# Reading a nanobody interface with a sugar ABC transporter permease

The target, a sugar ABC transporter permease from Cyanobacteriota (possibly one domain of it): MLITLEFQAPELDNEDLQVEVEKLLPQIREIEGVEQADLIEVDLLPQGSKAVGGFVLGAIKFVADNSKIIQGLMSLGDALLGDKTLKLTVKAADGSTFSGQAKSRDDLEYLLQQAEEFYQRRGQKQP

The starting nanobody: QVQLQESGGGLVQAGGSLRLSCAASGRTFSIVIMGWFRQAPGKEREFVAAVYFRRGSTYYADSVKGRFTISRDNAKNTVFLQMNSLKPEDTAVYYCAGEDISKPDDDDGTFHYWGKGTQVTVSS

Structure prediction before any mutation:
Amino acid sequence: MLITLEFQAPELDNEDLQVEVEKLLPQIREIEGVEQADLIEVDLLPQGSKAVGGFVLGAIKFVADNSKIIQGLMSLGDALLGDKTLKLTVKAADGSTFSGQAKSRDDLEYLLQQAEEFYQRRGQKQP
Amino acid sequence: QVQLQESGGGLVQAGGSLRLSCAASGRTFSIVIMGWFRQAPGKEREFVAAVYFRRGSTYYADSVKGRFTISRDNAKNTVFLQMNSLKPEDTAVYYCAGEDISKPDDDDGTFHYWGKGTQVTVSS
């Protein structure tokens, strides 16, 4: 599955939020089952678009393909959320998507459980 | 920029086989998924198969499972679709598609890169 995390933290300056997100990137890369993780590049900045240093503000995109992602992201839970809102988007192999938001650890657990259910129904097994 | 080019389409009799190829060129290092979609006249484009680049995990639409096989040549950034036991219902334009981990998702929830398509026609 392809996962996009977007963080919103109205109490942080954009540069401070992006620094926190960049600190999360190597931690996400260390989660078992994560194959690649990167910031999202912006080739052209539309007027009103939020970006820092050529990257979409507060965004990480990564590939994962096992159920240990839920445990890995939950172990980062406090680091992921803090005083931030997290938007999660999951894209299946067929391009279909699931999205939701979390503001608390309980929200995050529920959101990740729903994402796993979405993946199980869409992540079809090969013959 | 990334360019995708399909080849291997053509006319085949029902029960026959074809092998499609898709070559990726340009800035390909951030491509994480490649796959195939198809569109018959008057129908919506539908998913056929995809492969994830690092682990090589594969996914198939139910309509093609057991008949089609997606594979990848890691050295050439090329994916293949082996289509066996072809049916007239498989007649469509087949599109190669790819997803870039470093690019924003489209609002449509589709892949970032698309080829121009190759025609497959299965005669009865």

The site spans several target strands and their neighboring loops. It includes an acidic stretch from Glu35 to Asp43, two lysines at 61 and 91, and a small nonpolar patch formed by Met1, Val63 and Ala93. The nanobody meets it with its three binding loops, CDR1, CDR2 and CDR3, and a few framework residues.

All structures here are models, and every outcome is a prediction drawn from them rather than a measurement. Numbering runs sequentially along each chain, not by an antibody scheme. Each variant is built on and compared with the parent, the best design up to that point.

## 1. P104S

What happens when P104S puts serine in place of a CDR3 proline? Predicted affinity is essentially unchanged, and the parent stays. Pro104 rests against target Ile40, whereas serine only grazes Ile40 and Lys61. New CDR2 contacts with target Lys125 and Gln126 may offset that small loss.

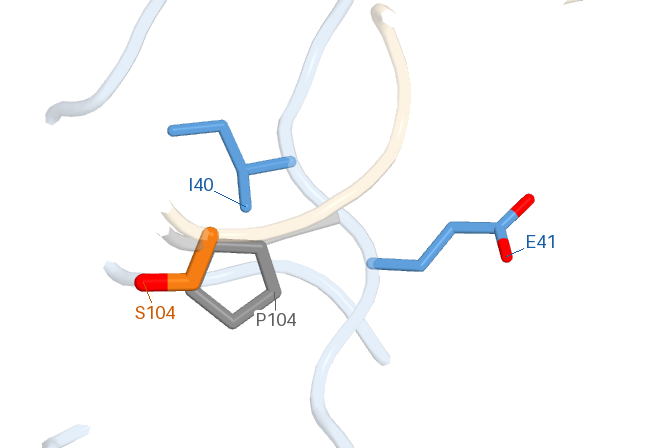
P104S beside target Ile40 and Glu41, with the old side chain gray, the new one orange and target residues blue. Dashes in these pictures mark polar contacts in a single prediction; only those that persist from model to model count as bonds in the text.

## 2. Y52H

How does Y52H, exchanging one ring for another in CDR2, fare? The variant is far less likely to bind, by the model, and is dropped. Tyr52 lies against target Met1, Val63 and Ala93. With histidine, the model finds no reliable placement for the nanobody, so new contacts cannot be read. The smaller, more polar ring plausibly covers this nonpolar patch poorly.

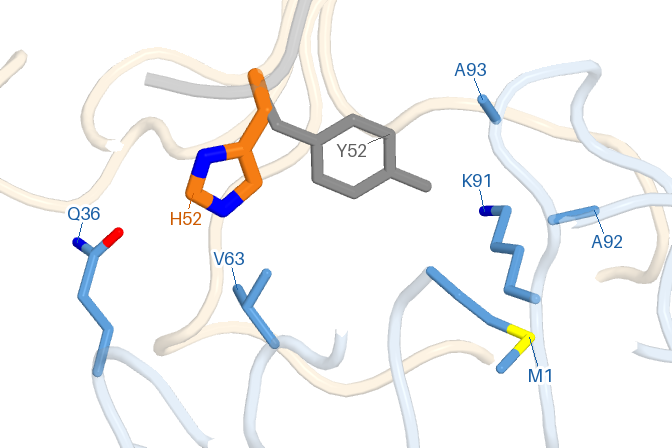
Y52H near target Met1, Val63 and Ala93.

## 3. V32P, Y52T and G109L

What follows from one edit per loop, V32P, Y52T and G109L? The set is predicted to destabilize the complex greatly and is discarded. Pro32 retains the contact with target Val63 and adds Gln36, while Leu109 makes a backbone hydrogen bond to target Lys91. Thr52 hydrogen-bonds to target Glu35 but leaves the nonpolar patch. Given Y52H, losing tyrosine is the likeliest cause, though the edits are not separated.

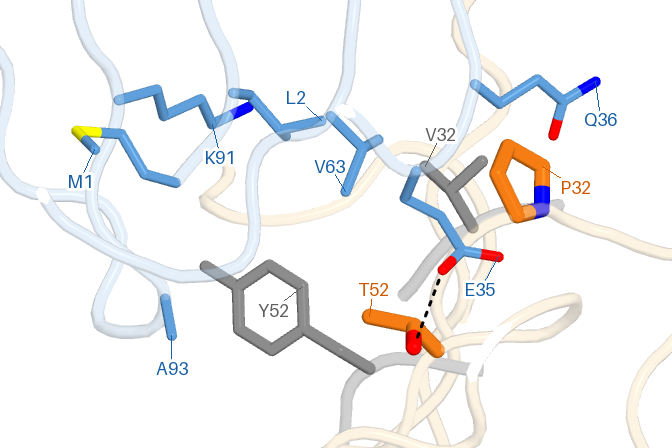
Y52T and V32P near target Met1, Glu35, Gln36, Val63 and Ala93.

## 4. I101L, D105V and F111L

How do I101L, D105V and F111L, all in CDR3, affect the complex? Predicted affinity decreases, so the parent stands. Leu101 keeps isoleucine's target partners, Gln36, Lys61 and Phe62, and adds Ala37 and Asp38. Val105 touches target Lys61 but gives up aspartate's salt bridge to it and hydrogen bond to Thr4. Leu111 scarcely reaches target Lys91 and Gly95, which phenylalanine covered. Either loss could contribute.

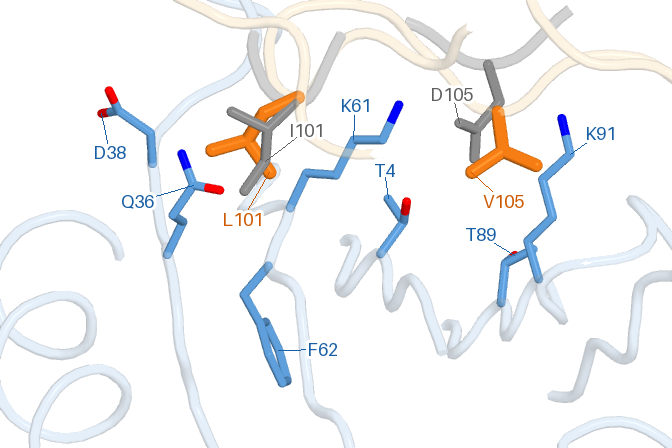
I101L and D105V near target Thr4, Gln36, Lys61 and Phe62.

## 5. E99Q

What does E99Q do at the base of CDR3? It is computed to be strongly unfavorable and is not kept. Glu99 leans on target Leu2 and forms salt bridges with Lys61 and Lys91; the glutamine variant yields no trustworthy pose. Glutamine has nearly the same shape but no charge, which suggests that the negative charge is what matters beside these lysines.

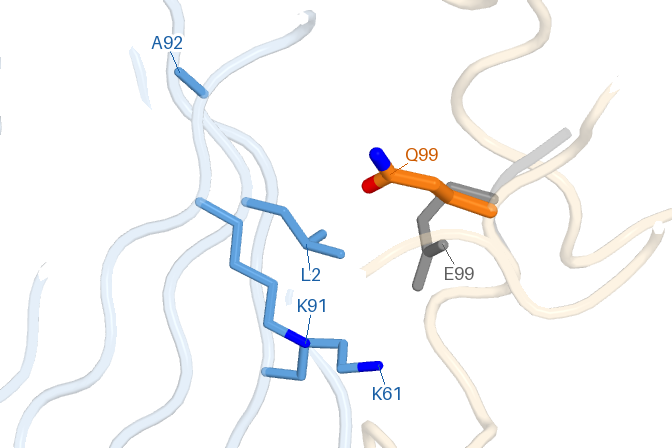
E99Q near target Leu2, Lys61 and Lys91.

## 6. R54T

What is the effect of R54T in CDR2? Predicted affinity increases, and this variant becomes the parent. Arg54 lies along target Glu35 and Gln36, hydrogen-bonding to the Glu35 backbone without forming a salt bridge. Thr54 hydrogen-bonds to Glu35 and packs against it and Val63. A compact side chain with both a hydroxyl and a methyl seems to suit this border between acidic and nonpolar surface.

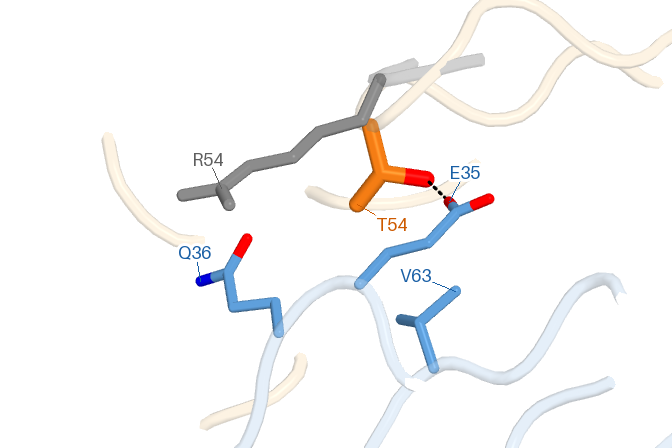
R54T near target Glu35, Gln36 and Val63.

## 7. S57N, E99I and D105E

Where do S57N in CDR2 and E99I and D105E in CDR3 lead? Together they are predicted to destabilize the complex sharply, and none is kept. Asn57 preserves serine's hydrogen bond to target Asp65. Ile99 loses both lysine salt bridges, while the longer Glu105 now pairs with target Lys61 and Lys91. Read alongside E99Q, this suggests that an acid elsewhere in the loop cannot stand in for Glu99.

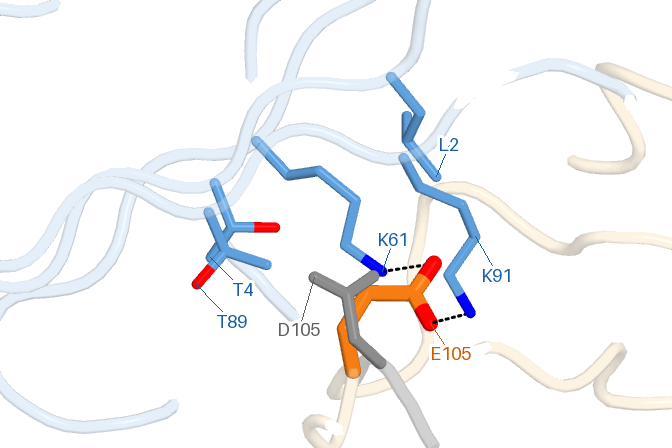
D105E near target Thr4, Lys61 and Lys91.

## 8. V32T, S102Y and D105T

What comes of V32T in CDR1 with S102Y and D105T in CDR3? The variant is about as likely to bind, by the model, so the parent remains. Thr32 trades packing on target Val63 for a hydrogen bond to Gln36. Tyr102 keeps the backbone hydrogen bond with target Glu41 and also reaches Asp38. Thr105 still bonds to target Thr4 and packs against Thr89 and Lys91. In this combination, Asp105's salt bridge appears dispensable.

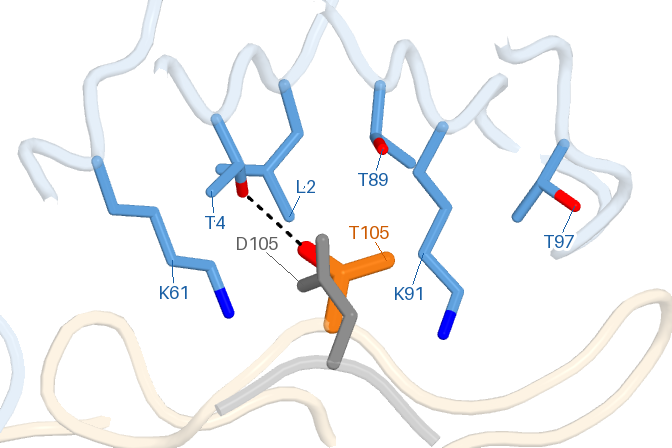
D105T near target Thr4, Lys61, Thr89 and Lys91.

## 9. V32P and A50T

How does V32P in CDR1 fare when paired with A50T in CDR2? The pair is computed to be unfavorable and is set aside. Pro32 again touches target Gln36 and Val63. Thr50 packs against target Ala93 and hydrogen-bonds to its backbone, where alanine made only light contact. Nearby, the nanobody's Thr54 loses target Val63, but the contacts do not clearly explain the decline.

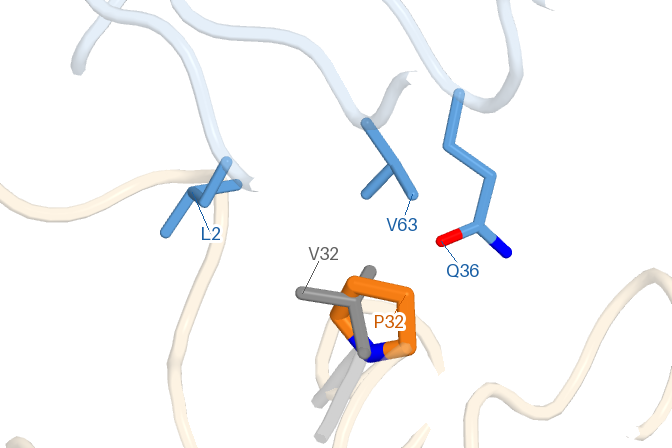
V32P near target Leu2, Gln36 and Val63.

## 10. V32D and G109Q

What about V32D in CDR1 together with G109Q in CDR3? Predicted affinity decreases steeply, and the parent is retained. The model cannot settle on a pose. In the parent, Val32 sits against target Val63 and Gly109 skims target residues 95 to 97. Forcing a charge against valine would be costly, making aspartate a reasonable suspect, although glutamine may share responsibility.

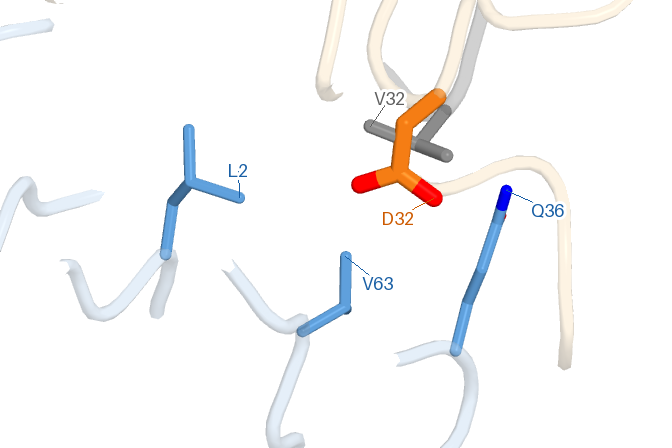
V32D near target Leu2, Gln36 and Val63.

## 11. T54R and D106N

What results from T54R in CDR2 and D106N in CDR3? They are predicted to destabilize the complex and are not carried forward. Arg54 packs on target Glu35 and Gln36 but lacks threonine's hydrogen bond and Val63 contact. Asn106 loses aspartate's faint touch on target Lys91. The result agrees with the earlier preference for threonine at 54, leaving the share of D106N uncertain.

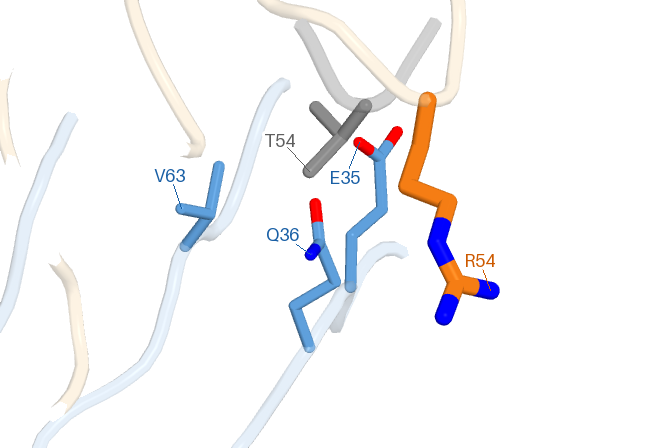
T54R near target Glu35, Gln36 and Val63.

## 12. T58W

What does the larger side chain of T58W do in CDR2? The variant is less likely to bind, by the model, and is dropped. Thr58 only brushes target Lys125. Trp58 gains a backbone-to-backbone hydrogen bond with target Gln126, but its ring finds no steady packing partner. The nanobody's Thr54 also shifts from target Val63 to Gln36, so the bulk may disturb the loop for little return.

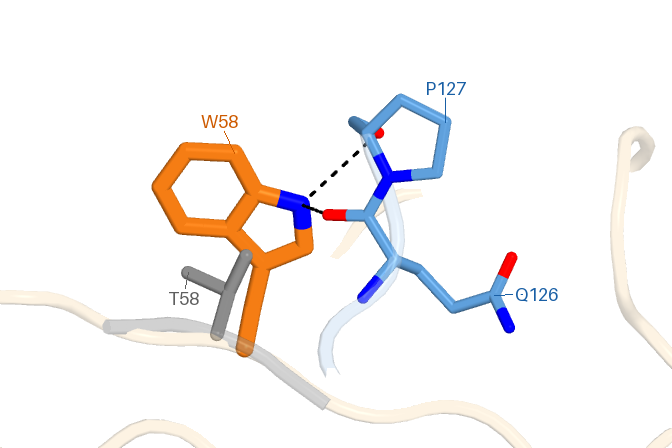
T58W near target Gln126 and Pro127.

## 13. S102N and K103G

How do the adjacent CDR3 edits S102N and K103G play out? They are computed to be favorable, and both enter the new parent. Asn102 keeps serine's backbone pairing with target Glu41 and adds hydrogen bonds to Asp38 and the Leu39 backbone. Gly103 surrenders lysine's salt bridge to target Asp43 but retains the backbone bond to Lys61.

Asparagine's amide can both donate and accept hydrogen bonds, and glycine's flexibility may help position it. Neither edit is tested alone.

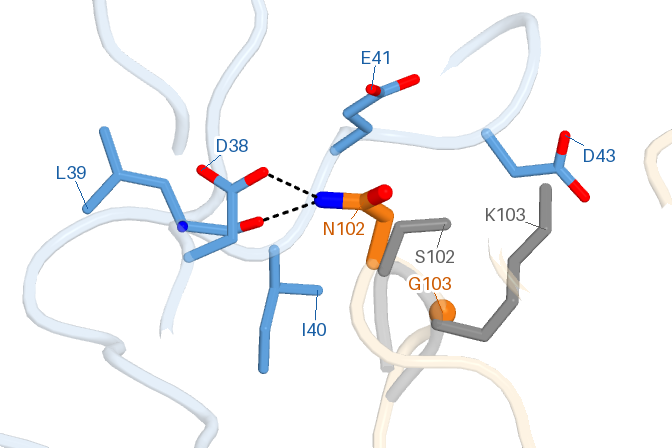
S102N and K103G near target Asp38, Leu39, Glu41 and Asp43.

## 14. S57R, D105W and G109D

What happens with S57R in CDR2 plus D105W and G109D in CDR3? This set is predicted to stabilize the complex, and the variant becomes the parent. Ser57 had no steady partner left, whereas Arg57 forms a salt bridge with target Glu35. Asp105 bonded only to target Thr4; the broad ring of Trp105 covers Thr4, Glu6, Ile40 and Thr89 and hydrogen-bonds to Glu6. Asp109 packs on target Ser96 and, like glycine before it, hydrogen-bonds to Thr97.

The nanobody's Asp108 and Thr110 add backbone bonds nearby, while Glu99 loses its salt bridge to target Lys91. Any of the three edits could contribute to the gain.

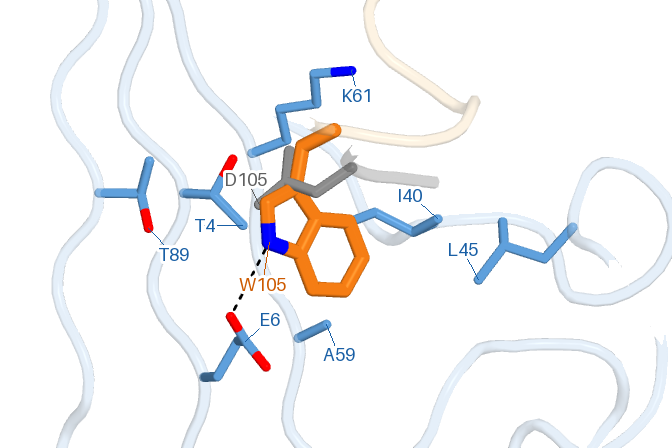
D105W near target Thr4, Glu6, Ile40 and Thr89.

## 15. I33Y, I101S and N102W

Where do I33Y in CDR1 and I101S and N102W in CDR3 take the design? Predicted affinity decreases greatly, so the parent stays. Tyr33 keeps the contact with target Ala93 and adds a hydrogen bond to its backbone. Ser101 largely abandons isoleucine's packing on target Gln36, Asp38, Lys61 and Phe62. Trp102 touches target Glu41 but makes none of asparagine's hydrogen bonds. The two CDR3 losses probably outweigh the added bond.

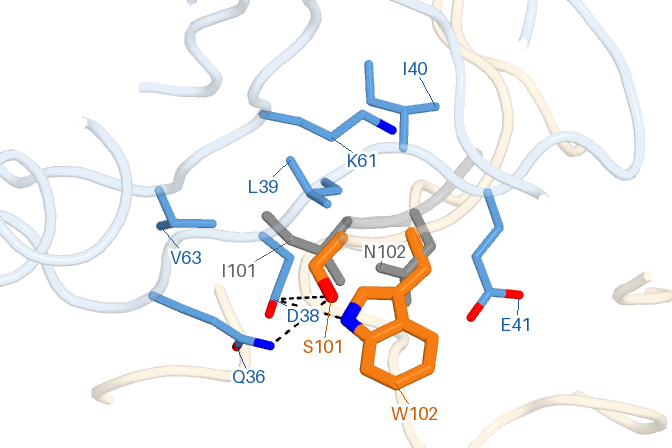
I101S and N102W near target Gln36, Asp38, Glu41 and Lys61.

## 16. Y59N, I101T and N102S

What follows from Y59N in CDR2 with I101T and N102S in CDR3? The variant is much less likely to bind, by the model, and is discarded. No dependable pose emerges. The edits remove Tyr59, which rests on target Ala93, along with the Ile101 and Asn102 side chains. Earlier parents managed with Ser102, so suspicion falls more on the packing lost at 59 and 101.

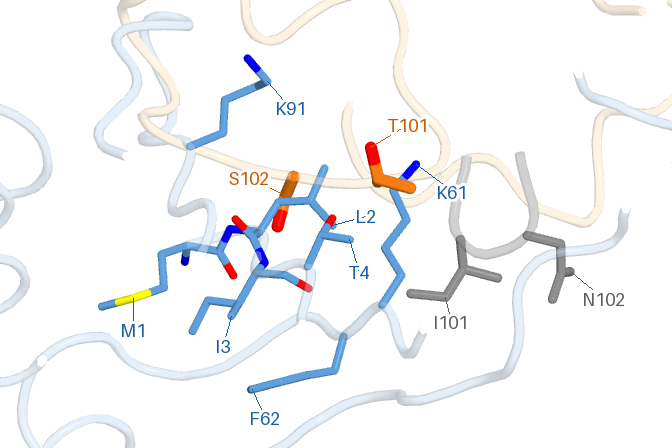
I101T and N102S, with the variant laid onto the parent's pose, shown with target Leu2, Thr4, Lys61 and Phe62.

## 17. T54I

What does T54I, another branched side chain in CDR2, bring? It is computed to be highly unfavorable and is not kept. Ile54 packs on target Glu35 and Gln36, but loses Val63 and has no hydroxyl to bond with Glu35. The nanobody's Tyr52, Trp105 and Asp106 each lose a contact too. As with arginine, the comparison suggests that this spot prefers something small and polar.

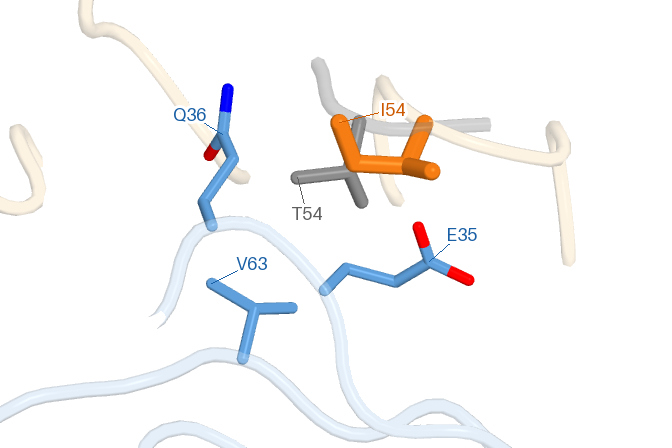
T54I near target Glu35, Gln36 and Val63.

## What the target asks of a binder

The best design is variant 14, which carries R54T, S57R, S102N, K103G, D105W and G109D. Its modeled interface is confident, and its predicted affinity is far above that of the start.

Its sequence: QVQLQESGGGLVQAGGSLRLSCAASGRTFSIVIMGWFRQAPGKEREFVAAVYFTRGRTYYADSVKGRFTISRDNAKNTVFLQMNSLKPEDTAVYYCAGEDINGPWDDDDTFHYWGKGTQVTVSS

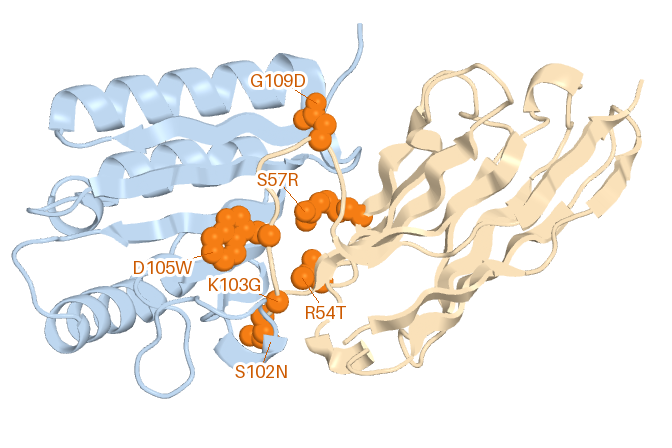
The whole final complex, with the target pale blue, the nanobody pale orange and side chains that differ from the start as orange spheres.

The clearest preferences come from single edits. The predictions favor tyrosine at nanobody position 52 over target Met1, Val63 and Ala93, glutamate at 99 beside target Lys61, and threonine at 54 between target Glu35 and Val63.

Combined edits give less certain guidance. They favor a sizable nonpolar side chain at 101 against target Lys61 and Phe62, and asparagine then glycine at 102 and 103 along target residues 38 to 41. They also favor the trio of Arg57 facing target Glu35, Trp105 over target Thr4, Ile40 and Thr89, and Asp109 beside target Ser96 and Thr97.

The predictions argue against shrinking the ring at 52, neutralizing 99, and adding bulk at 54 or 58. More tentatively, they discourage a charge at 32 and small polar residues at 101. Added contacts alone are a poor guide: the favored designs gain them while keeping Tyr52, Glu99 and Ile101 in place.